The target is the polymerase beta nucleotidyltransferase domain-containing protein from Latescibacteria bacterium.

Target sequence: MFLVKKRGNPRMIHASKMKTVRTTEEELEEVARQFDGREDVVAIYVFGSFVTRRKRPEDIDVCVITRRRLDLEGELEVAARFPDDVDVIFFYRLPVKVRFNVFRQGRPLLVNDEDALLEVKARTIRQYQDSYRWIQRYRLRWFK

Starting nanobody, numbered sequentially along the chain: EVQLVESGGGLVQAGGSLRLSCVASGITLSNNVLAWYRQPPGNERDWVATIDRSRTAYADSVKGRFTVSRDNAKNTLYLQMNSLEPEDTATYYCWDLQSEIWGQGTLVTVSS

Folding the sequences together gives this model.
Amino acid sequence: MFLVKKRGNPRMIHASKMKTVRTTEEELEEVARQFDGREDVVAIYVFGSFVTRRKRPEDIDVCVITRRRLDLEGELEVAARFPDDVDVIFFYRLPVKVRFNVFRQGRPLLVNDEDALLEVKARTIRQYQDSYRWIQRYRLRWFK
Amino acid sequence: EVQLVESGGGLVQAGGSLRLSCVASGITLSNNVLAWYRQPPGNERDWVATIDRSRTAYADSVKGRFTVSRDNAKNTLYLQMNSLEPEDTATYYCWDLQSEIWGQGTLVTVSS
Repeated sequence: MFLVKKRGNPRMIHASKMKTVRTTEEELEEVARQFDGREDVVAIYVFGSFVTRRKRPEDIDVCVITRRRLDLEGELEVAARFPDDVDVIFFYRLPVKVRFNVFRQGRPLLVNDEDALLEVKARTIRQYQDSYRWIQRYRLRWFK
Repeated sequence: EVQLVESGGGLVQAGGSLRLSCVASGITLSNNVLAWYRQPPGNERDWVATIDRSRTAYADSVKGRFTVSRDNAKNTLYLQMNSLEPEDTATYYCWDLQSEIWGQGTLVTVSS
């Protein structure tokens, strides 16, 4: 299941005060540094057009890779640190193909645990390869 | 043309060692996430090891026996396999994350 989260509510009340300046990469890196050394965060990635092709071109997607699933309150706390024009996505909620593309096309903003990150990368690649084999076996069974 | 070419496979007795090479052409392997996979006869392709810059990860079945490394100057990925067991018999493939290209494989046969 794919989850994209934004702070939308305060904007609805004050439309004339809409943010007109996009979040810069430097601002995004500064936000990511707030998570430096945090045990439950393995890494934070930015990734772009392959995910945002269904959105405005200036939208930024940030993917947070955590050591374990967060509850809703934990997810909201993490997402709340990012500007409203930034879509915050949790890695464990992404489909396998999107997870794979985070690593293939994305760029790290923060890495707290390089060894854990490598294990996530290796597992994601395996899951991606396995998903194609499963789909092919299923299709052959039905269309043979 | 982009290619990955594995070599170094062969027949070896249990307890022996082999070093596999994967030479890339048409792409540069430096800083890429690279992996070794293997396909035992009649089975699915299994993950063996991944290298990302200087960090490595291994499947539990090969930890302590296999070592992955790369030589960026030669554009080559290596797999050093020690203490080989008959269960290591497989065709070994290298794979590059960025290009999603597989090599054609090199066969390793471990006899008891």

All structures and binding outcomes here are computed rather than measured.

The first candidate puts phenylalanine in place of Thr50 in the binder's CDR2, and predicted affinity is much higher. Threonine rests against target Leu118, whereas the ring reaches Ala122, Ile125 and Arg126, probably burying more of that helix. Binder Val33 also gains target Ile125, although Trp47 loses target Ala122 and Glu100 its hydrogen bond to target Tyr128. This becomes the running best.

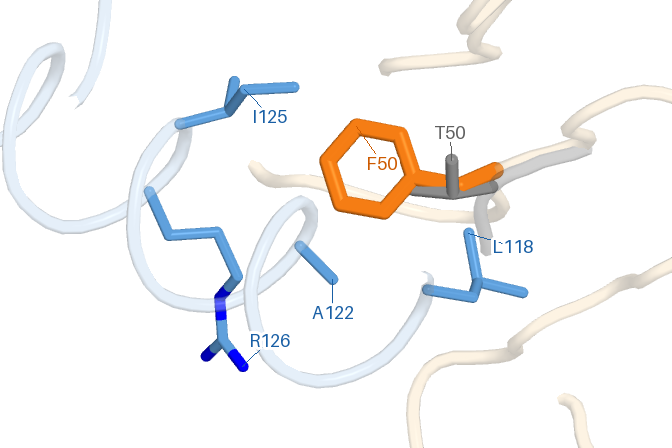
Phenylalanine (orange) in place of Thr50 (gray), with target Leu118, Ala122, Ile125 and Arg126 in blue. Only one of the repeated predictions is pictured each time, with dashes for its possible hydrogen bonds; the text follows the consensus of the predictions, so the two can differ.

With histidine in place of Asn32 in CDR1, predicted affinity is lower. Asparagine hydrogen-bonds to the target's Phe103 backbone and Lys121, while histidine makes no lasting contact, and binder Val33 loses target Ile125. The small amide seems to fit these partners better.

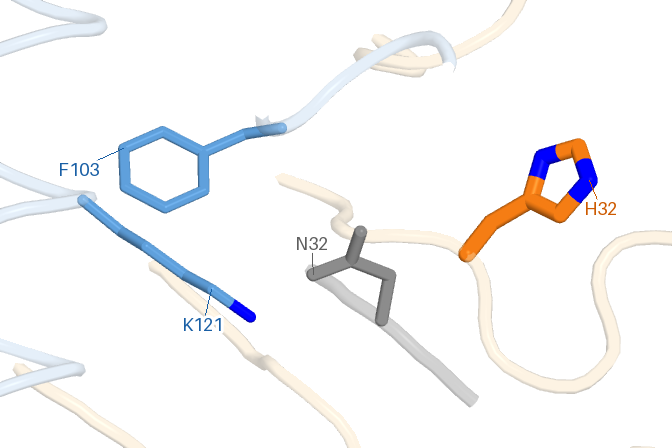
Histidine in place of Asn32, beside target Phe103 and Lys121.

Next, CDR3 takes lysine in place of Trp95, valine in place of Leu97 and leucine in place of Glu100. The modelled interface deteriorates sharply. The original trio covers target Phe100, Phe103, Arg104 and Ile125, with the glutamate salt-bridged to Arg104. The mutant cannot be placed reliably, perhaps because it sacrifices both nonpolar bulk and a charge pair.

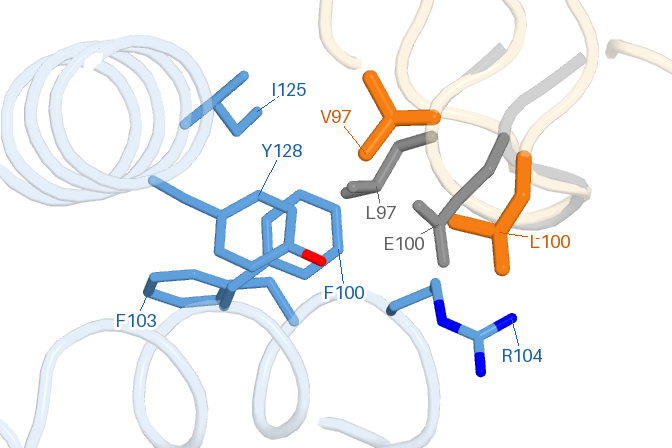
Valine and leucine in place of Leu97 and Glu100, overlaid on the earlier pose near target Phe100, Phe103 and Arg104.

Arginine in place of Asn32, serine in place of Asp52 and leucine in place of Glu100 give much lower predicted affinity. The original residues, one from each CDR, supply hydrogen bonds to target Phe103 and Lys121 and salt bridges to Lys121 and Arg104. No dependable binding mode emerges, and any of the three mutations could be responsible.

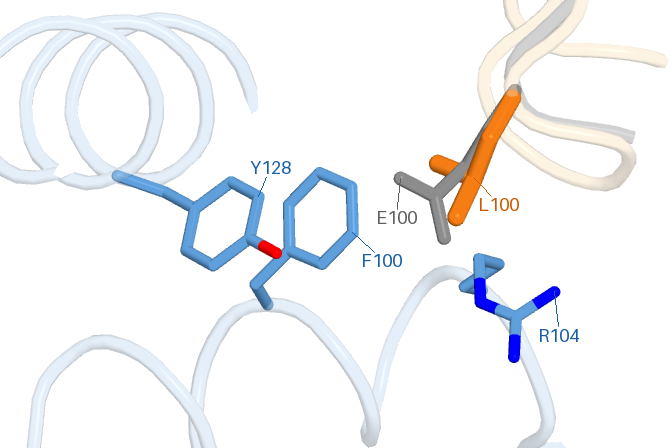
Leucine in place of Glu100, overlaid on the earlier pose near target Phe100, Arg104 and Tyr128.

Histidine in place of binder Phe50 makes the modelled interface deteriorate severely. Phenylalanine lies across target Ala122, Ile125 and Arg126, but with histidine the binder's position becomes uncertain. A ring alone is apparently not enough, and this smaller, more polar one may be costly to bury.

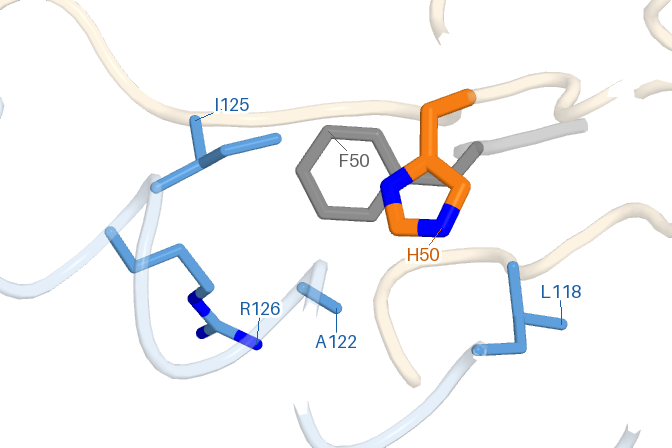
Histidine in place of Phe50, with target Leu118, Ala122, Ile125 and Arg126.

When the binder carries isoleucine in place of Asn32 and aspartate in place of Arg53, predicted affinity is far lower. Neither new residue engages the target steadily, so the hydrogen bonds to target Phe103 and Lys121 and the salt bridge to Glu114 disappear. Removing Arg53's positive charge from beside target Lys121 evidently does not compensate.

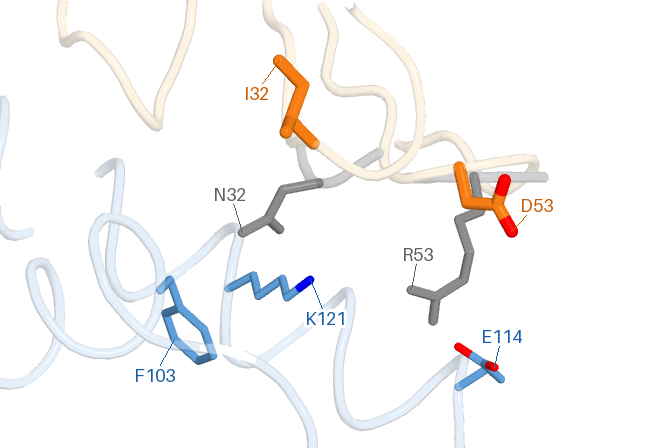
Isoleucine and aspartate in place of Asn32 and Arg53, near target Phe103, Glu114 and Lys121.

In CDR2, lysine in place of Arg53, histidine in place of Arg55 and proline in place of Ala57 leave predicted affinity much lower. The arginines pair with target Glu114 and Asp115, and the alanine meets Leu118. The mutant has no reliable placement, so weaker charge pairing and backbone strain from proline remain guesses.

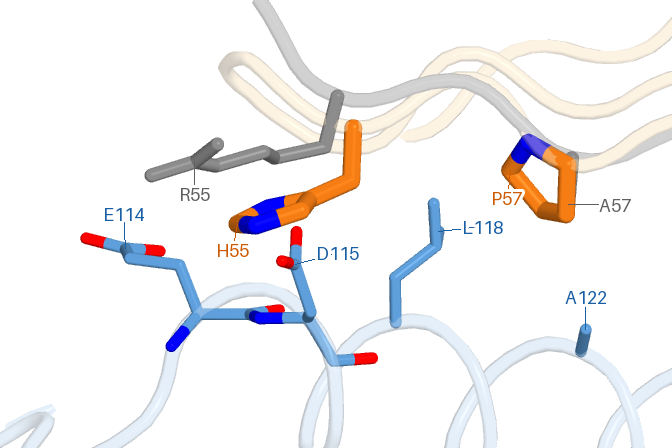
Histidine and proline in place of Arg55 and Ala57, overlaid on the earlier pose near target Glu114, Asp115 and Leu118.

With leucine in place of Val33 in CDR1 and valine in place of Ala57 in CDR2, the modelled interface improves. The partners are unchanged: target Lys121 and Ile125 for position 33, and target Leu118 for position 57. Slightly larger aliphatic side chains plausibly fill the space more snugly, though their contributions cannot be separated. Both join Phe50 in the running best.

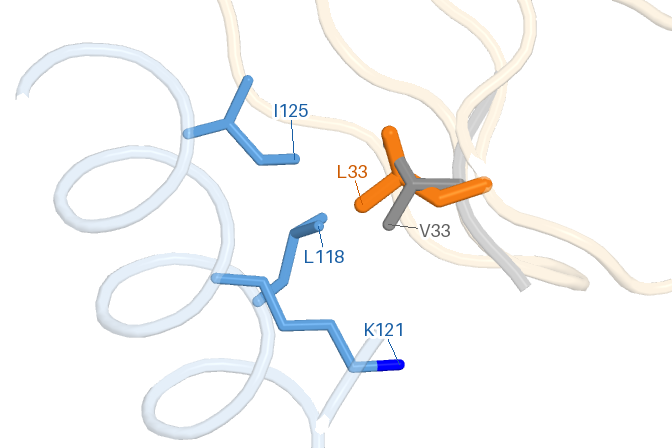
Leucine in place of Val33, with target Leu118, Lys121 and Ile125.

The next candidate has phenylalanine in place of Thr56 in CDR2 and glutamine in place of Trp95 in CDR3. Predicted affinity is far lower. Position 56 only grazes target Leu118 either way, but glutamine gives up tryptophan's contacts with target Phe100 and Ile125, the likelier cause. Binder Leu33 also trades target Lys121 and Ile125 for Phe103, while Phe50 trades target Arg126 for Leu118 and Lys121.

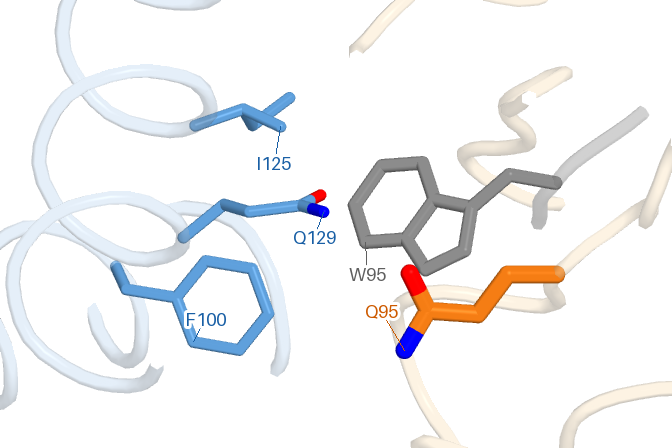
Glutamine in place of Trp95, near target Phe100, Ile125 and Gln129.

Putting threonine back in place of binder Phe50 leaves predicted affinity about the same. Threonine merely brushes target Leu118 and Ala122, without the ring's reach to Ile125 and Arg126, so the contacts do not explain the tie. Possibly binder Leu33 and Val57 now make the ring less necessary. The running best keeps Phe50.

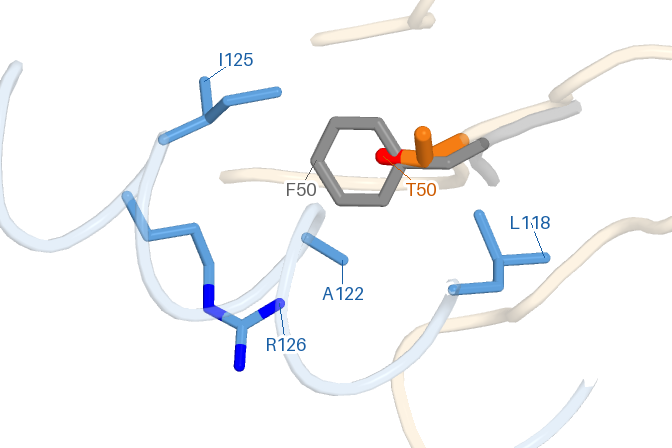
Threonine in place of Phe50, with target Leu118, Ala122, Ile125 and Arg126.

Given isoleucine in place of Val57 and leucine in place of Trp95 in the binder, the modelled interface deteriorates greatly. Isoleucine still meets target Leu118, but the binder shifts, and Leu95 lies against target Trp134 instead of Phe100 and Ile125. Binder Leu33 moves to target Phe103 and Arg104, and framework Tyr37 loses its hydrogen bond to target Gln129. Tryptophan's broad ring may help hold the binder in register.

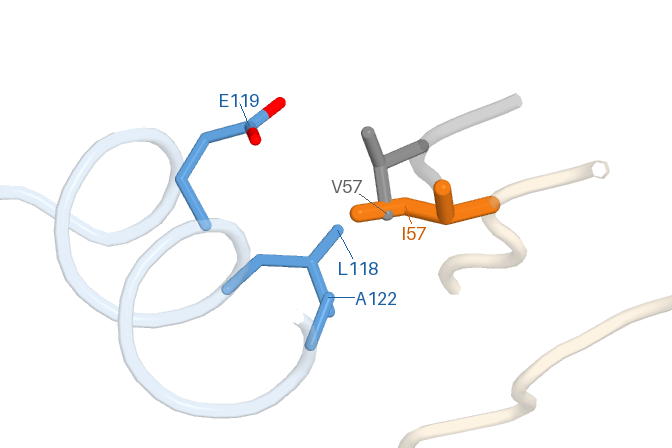
Isoleucine in place of Val57, beside target Leu118, Glu119 and Ala122.

Isoleucine in place of Leu29 and methionine in place of Leu34 in CDR1, with tyrosine in place of Arg55 in CDR2, give higher predicted affinity. Tyrosine stays against target Glu114 and Asp115 without arginine's salt bridge, and binder Asp52 gains target Leu118. Positions 29 and 34 have no persistent target contact before or after. The gain could reflect the ring's fit or an indirect effect on loop shape, and all three mutations enter the running best.

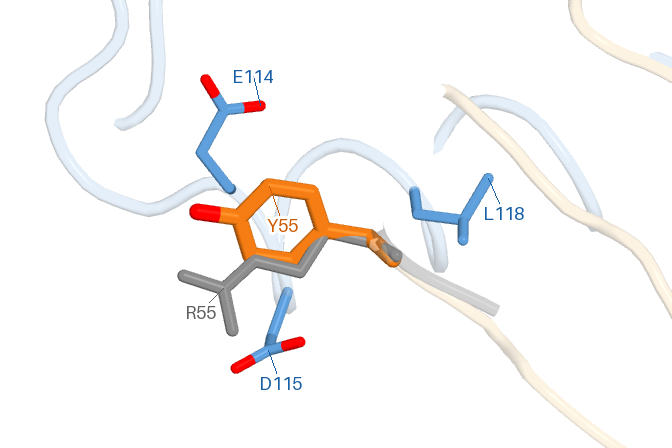
Tyrosine in place of Arg55, with target Glu114, Asp115 and Leu118.

With isoleucine in place of Trp95 and aspartate in place of Glu100 in CDR3, the modelled interface deteriorates badly. Tryptophan covers target Phe100 and Ile125, and glutamate pairs with Arg104, but the mutant's placement is uncertain. Both mutations keep the general chemistry while shortening the side chain, which suggests that size and reach matter here.

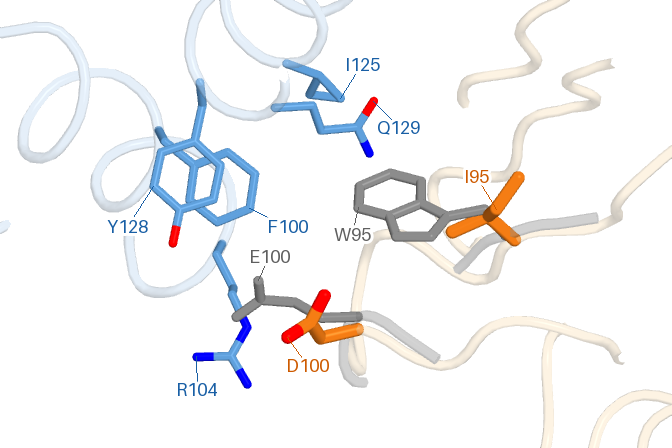
Isoleucine and aspartate in place of Trp95 and Glu100, overlaid on the earlier pose near target Phe100, Arg104 and Ile125.

Leucine in place of Phe50 and glycine in place of Asp52, both in CDR2, make predicted affinity much lower. The ring's fit against target Ala122, Ile125 and Arg126 and the aspartate's salt bridge to Lys121 give way to an ill-defined complex. Since threonine can stand in at position 50, the missing aspartate is suspect, though leucine may also fit poorly.

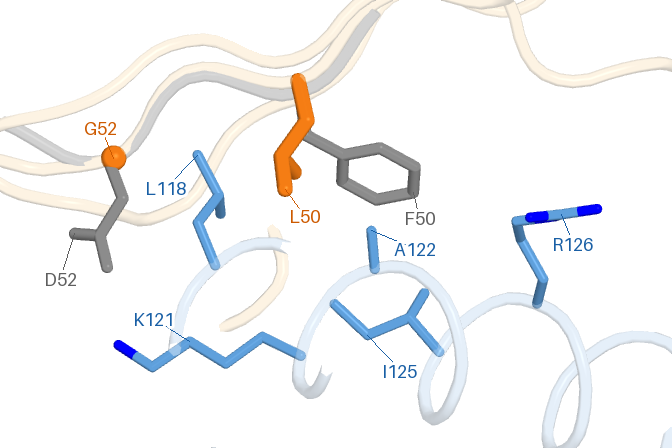
Leucine and glycine in place of Phe50 and Asp52, overlaid on the earlier pose near target Lys121, Ala122 and Ile125.

Asparagine in place of binder Phe50, on its own, yields far lower predicted affinity. The ring that covers target Ala122, Ile125 and Arg126 is gone, and no trustworthy arrangement results. Together with histidine, this suggests that the patch dislikes strongly polar groups, while compact threonine, with its methyl group, can be accommodated.

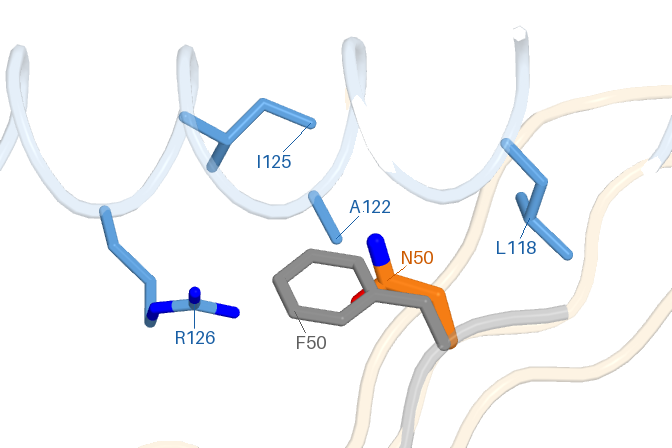
Asparagine in place of Phe50, with target Leu118, Ala122, Ile125 and Arg126.

With lysine in place of Tyr55 in CDR2, the modelled interface deteriorates. Lysine keeps contact with target Glu114 and Asp115 and even forms a salt bridge to the latter. However, binder Arg53 loses its bridge to target Glu114, and Asp52 loses target Leu118. How this position seats the loop may matter more than matching the nearby charge.

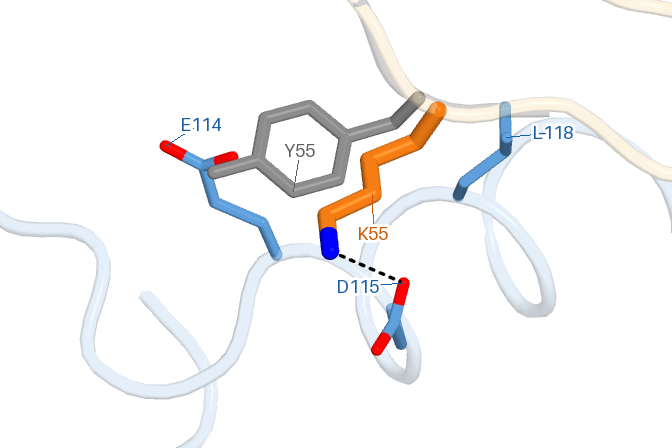
Lysine in place of Tyr55, beside target Glu114, Asp115 and Leu118.

Another candidate gives the binder asparagine in place of Asp52, leucine in place of Arg53 and valine in place of Leu97. Its predicted affinity is much lower. The mutations remove the charges that pair with target Lys121 and Glu114 and shorten the side chain nestled among Phe100, Phe103, Arg104 and Ile125. The complex is too uncertain to show which matters most.

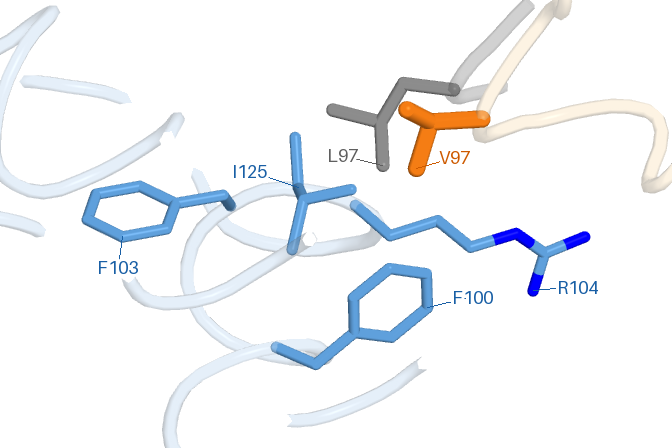
Valine in place of Leu97, overlaid on the earlier pose near target Phe100, Phe103, Arg104 and Ile125.

Alanine in place of Asp52 and isoleucine in place of Glu100 cause the modelled interface to deteriorate steeply. These binder carboxylates pair with target Lys121 and Arg104, and without them the binder finds no convincing position. Nonpolar replacements presumably leave those positive charges without partners.

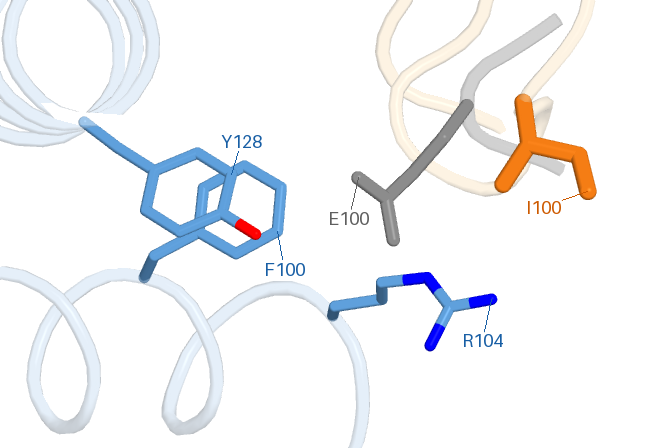
Isoleucine in place of Glu100, overlaid on the earlier pose near target Phe100, Arg104 and Tyr128.

The best design overall carries Ile29, Leu33, Met34, Phe50, Tyr55 and Val57. Its interface is modelled with confidence, and its predicted affinity is much higher than the starting nanobody's.

Final sequence: EVQLVESGGGLVQAGGSLRLSCVASGITISNNLMAWYRQPPGNERDWVAFIDRSYTVYADSVKGRFTVSRDNAKNTLYLQMNSLEPEDTATYYCWDLQSEIWGQGTLVTVSS

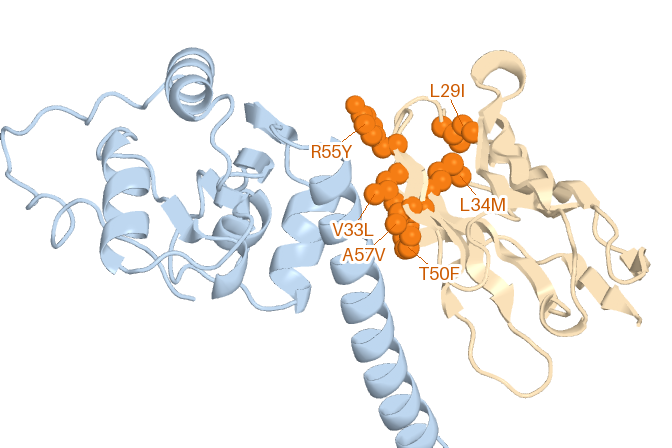
The final complex, with the target pale blue, the binder pale orange and the mutated side chains as orange spheres.

The predictions favor a binder that covers the target's nonpolar helical surface. In CDR3, that means a broad aromatic Trp95 and aliphatic Leu97 against target Phe100 and Ile125. Along target Leu118 to Arg126, it means the modestly enlarged pair Leu33 and Val57, plus Phe50, although threonine does about as well there once that pair is present. At position 55, tyrosine is preferred to lysine despite its acidic neighbors on the target.

Around this core, the favored designs keep their polar partners: binder Asn32 with target Phe103 and Lys121, Asp52 with target Lys121, Arg53 with target Glu114, and Glu100 with target Arg104. The framework, never varied, adds Glu44 against target Arg133 and Arg137, and Tyr37 and Trp102 against target Gln129.

The predictions disfavor histidine or asparagine at binder position 50 and replacing Asn32. They also argue against shrinking Trp95 or Leu97 and altering Asp52, Arg53 or Glu100, though that evidence comes entirely from combined mutations, so each residue's share remains uncertain.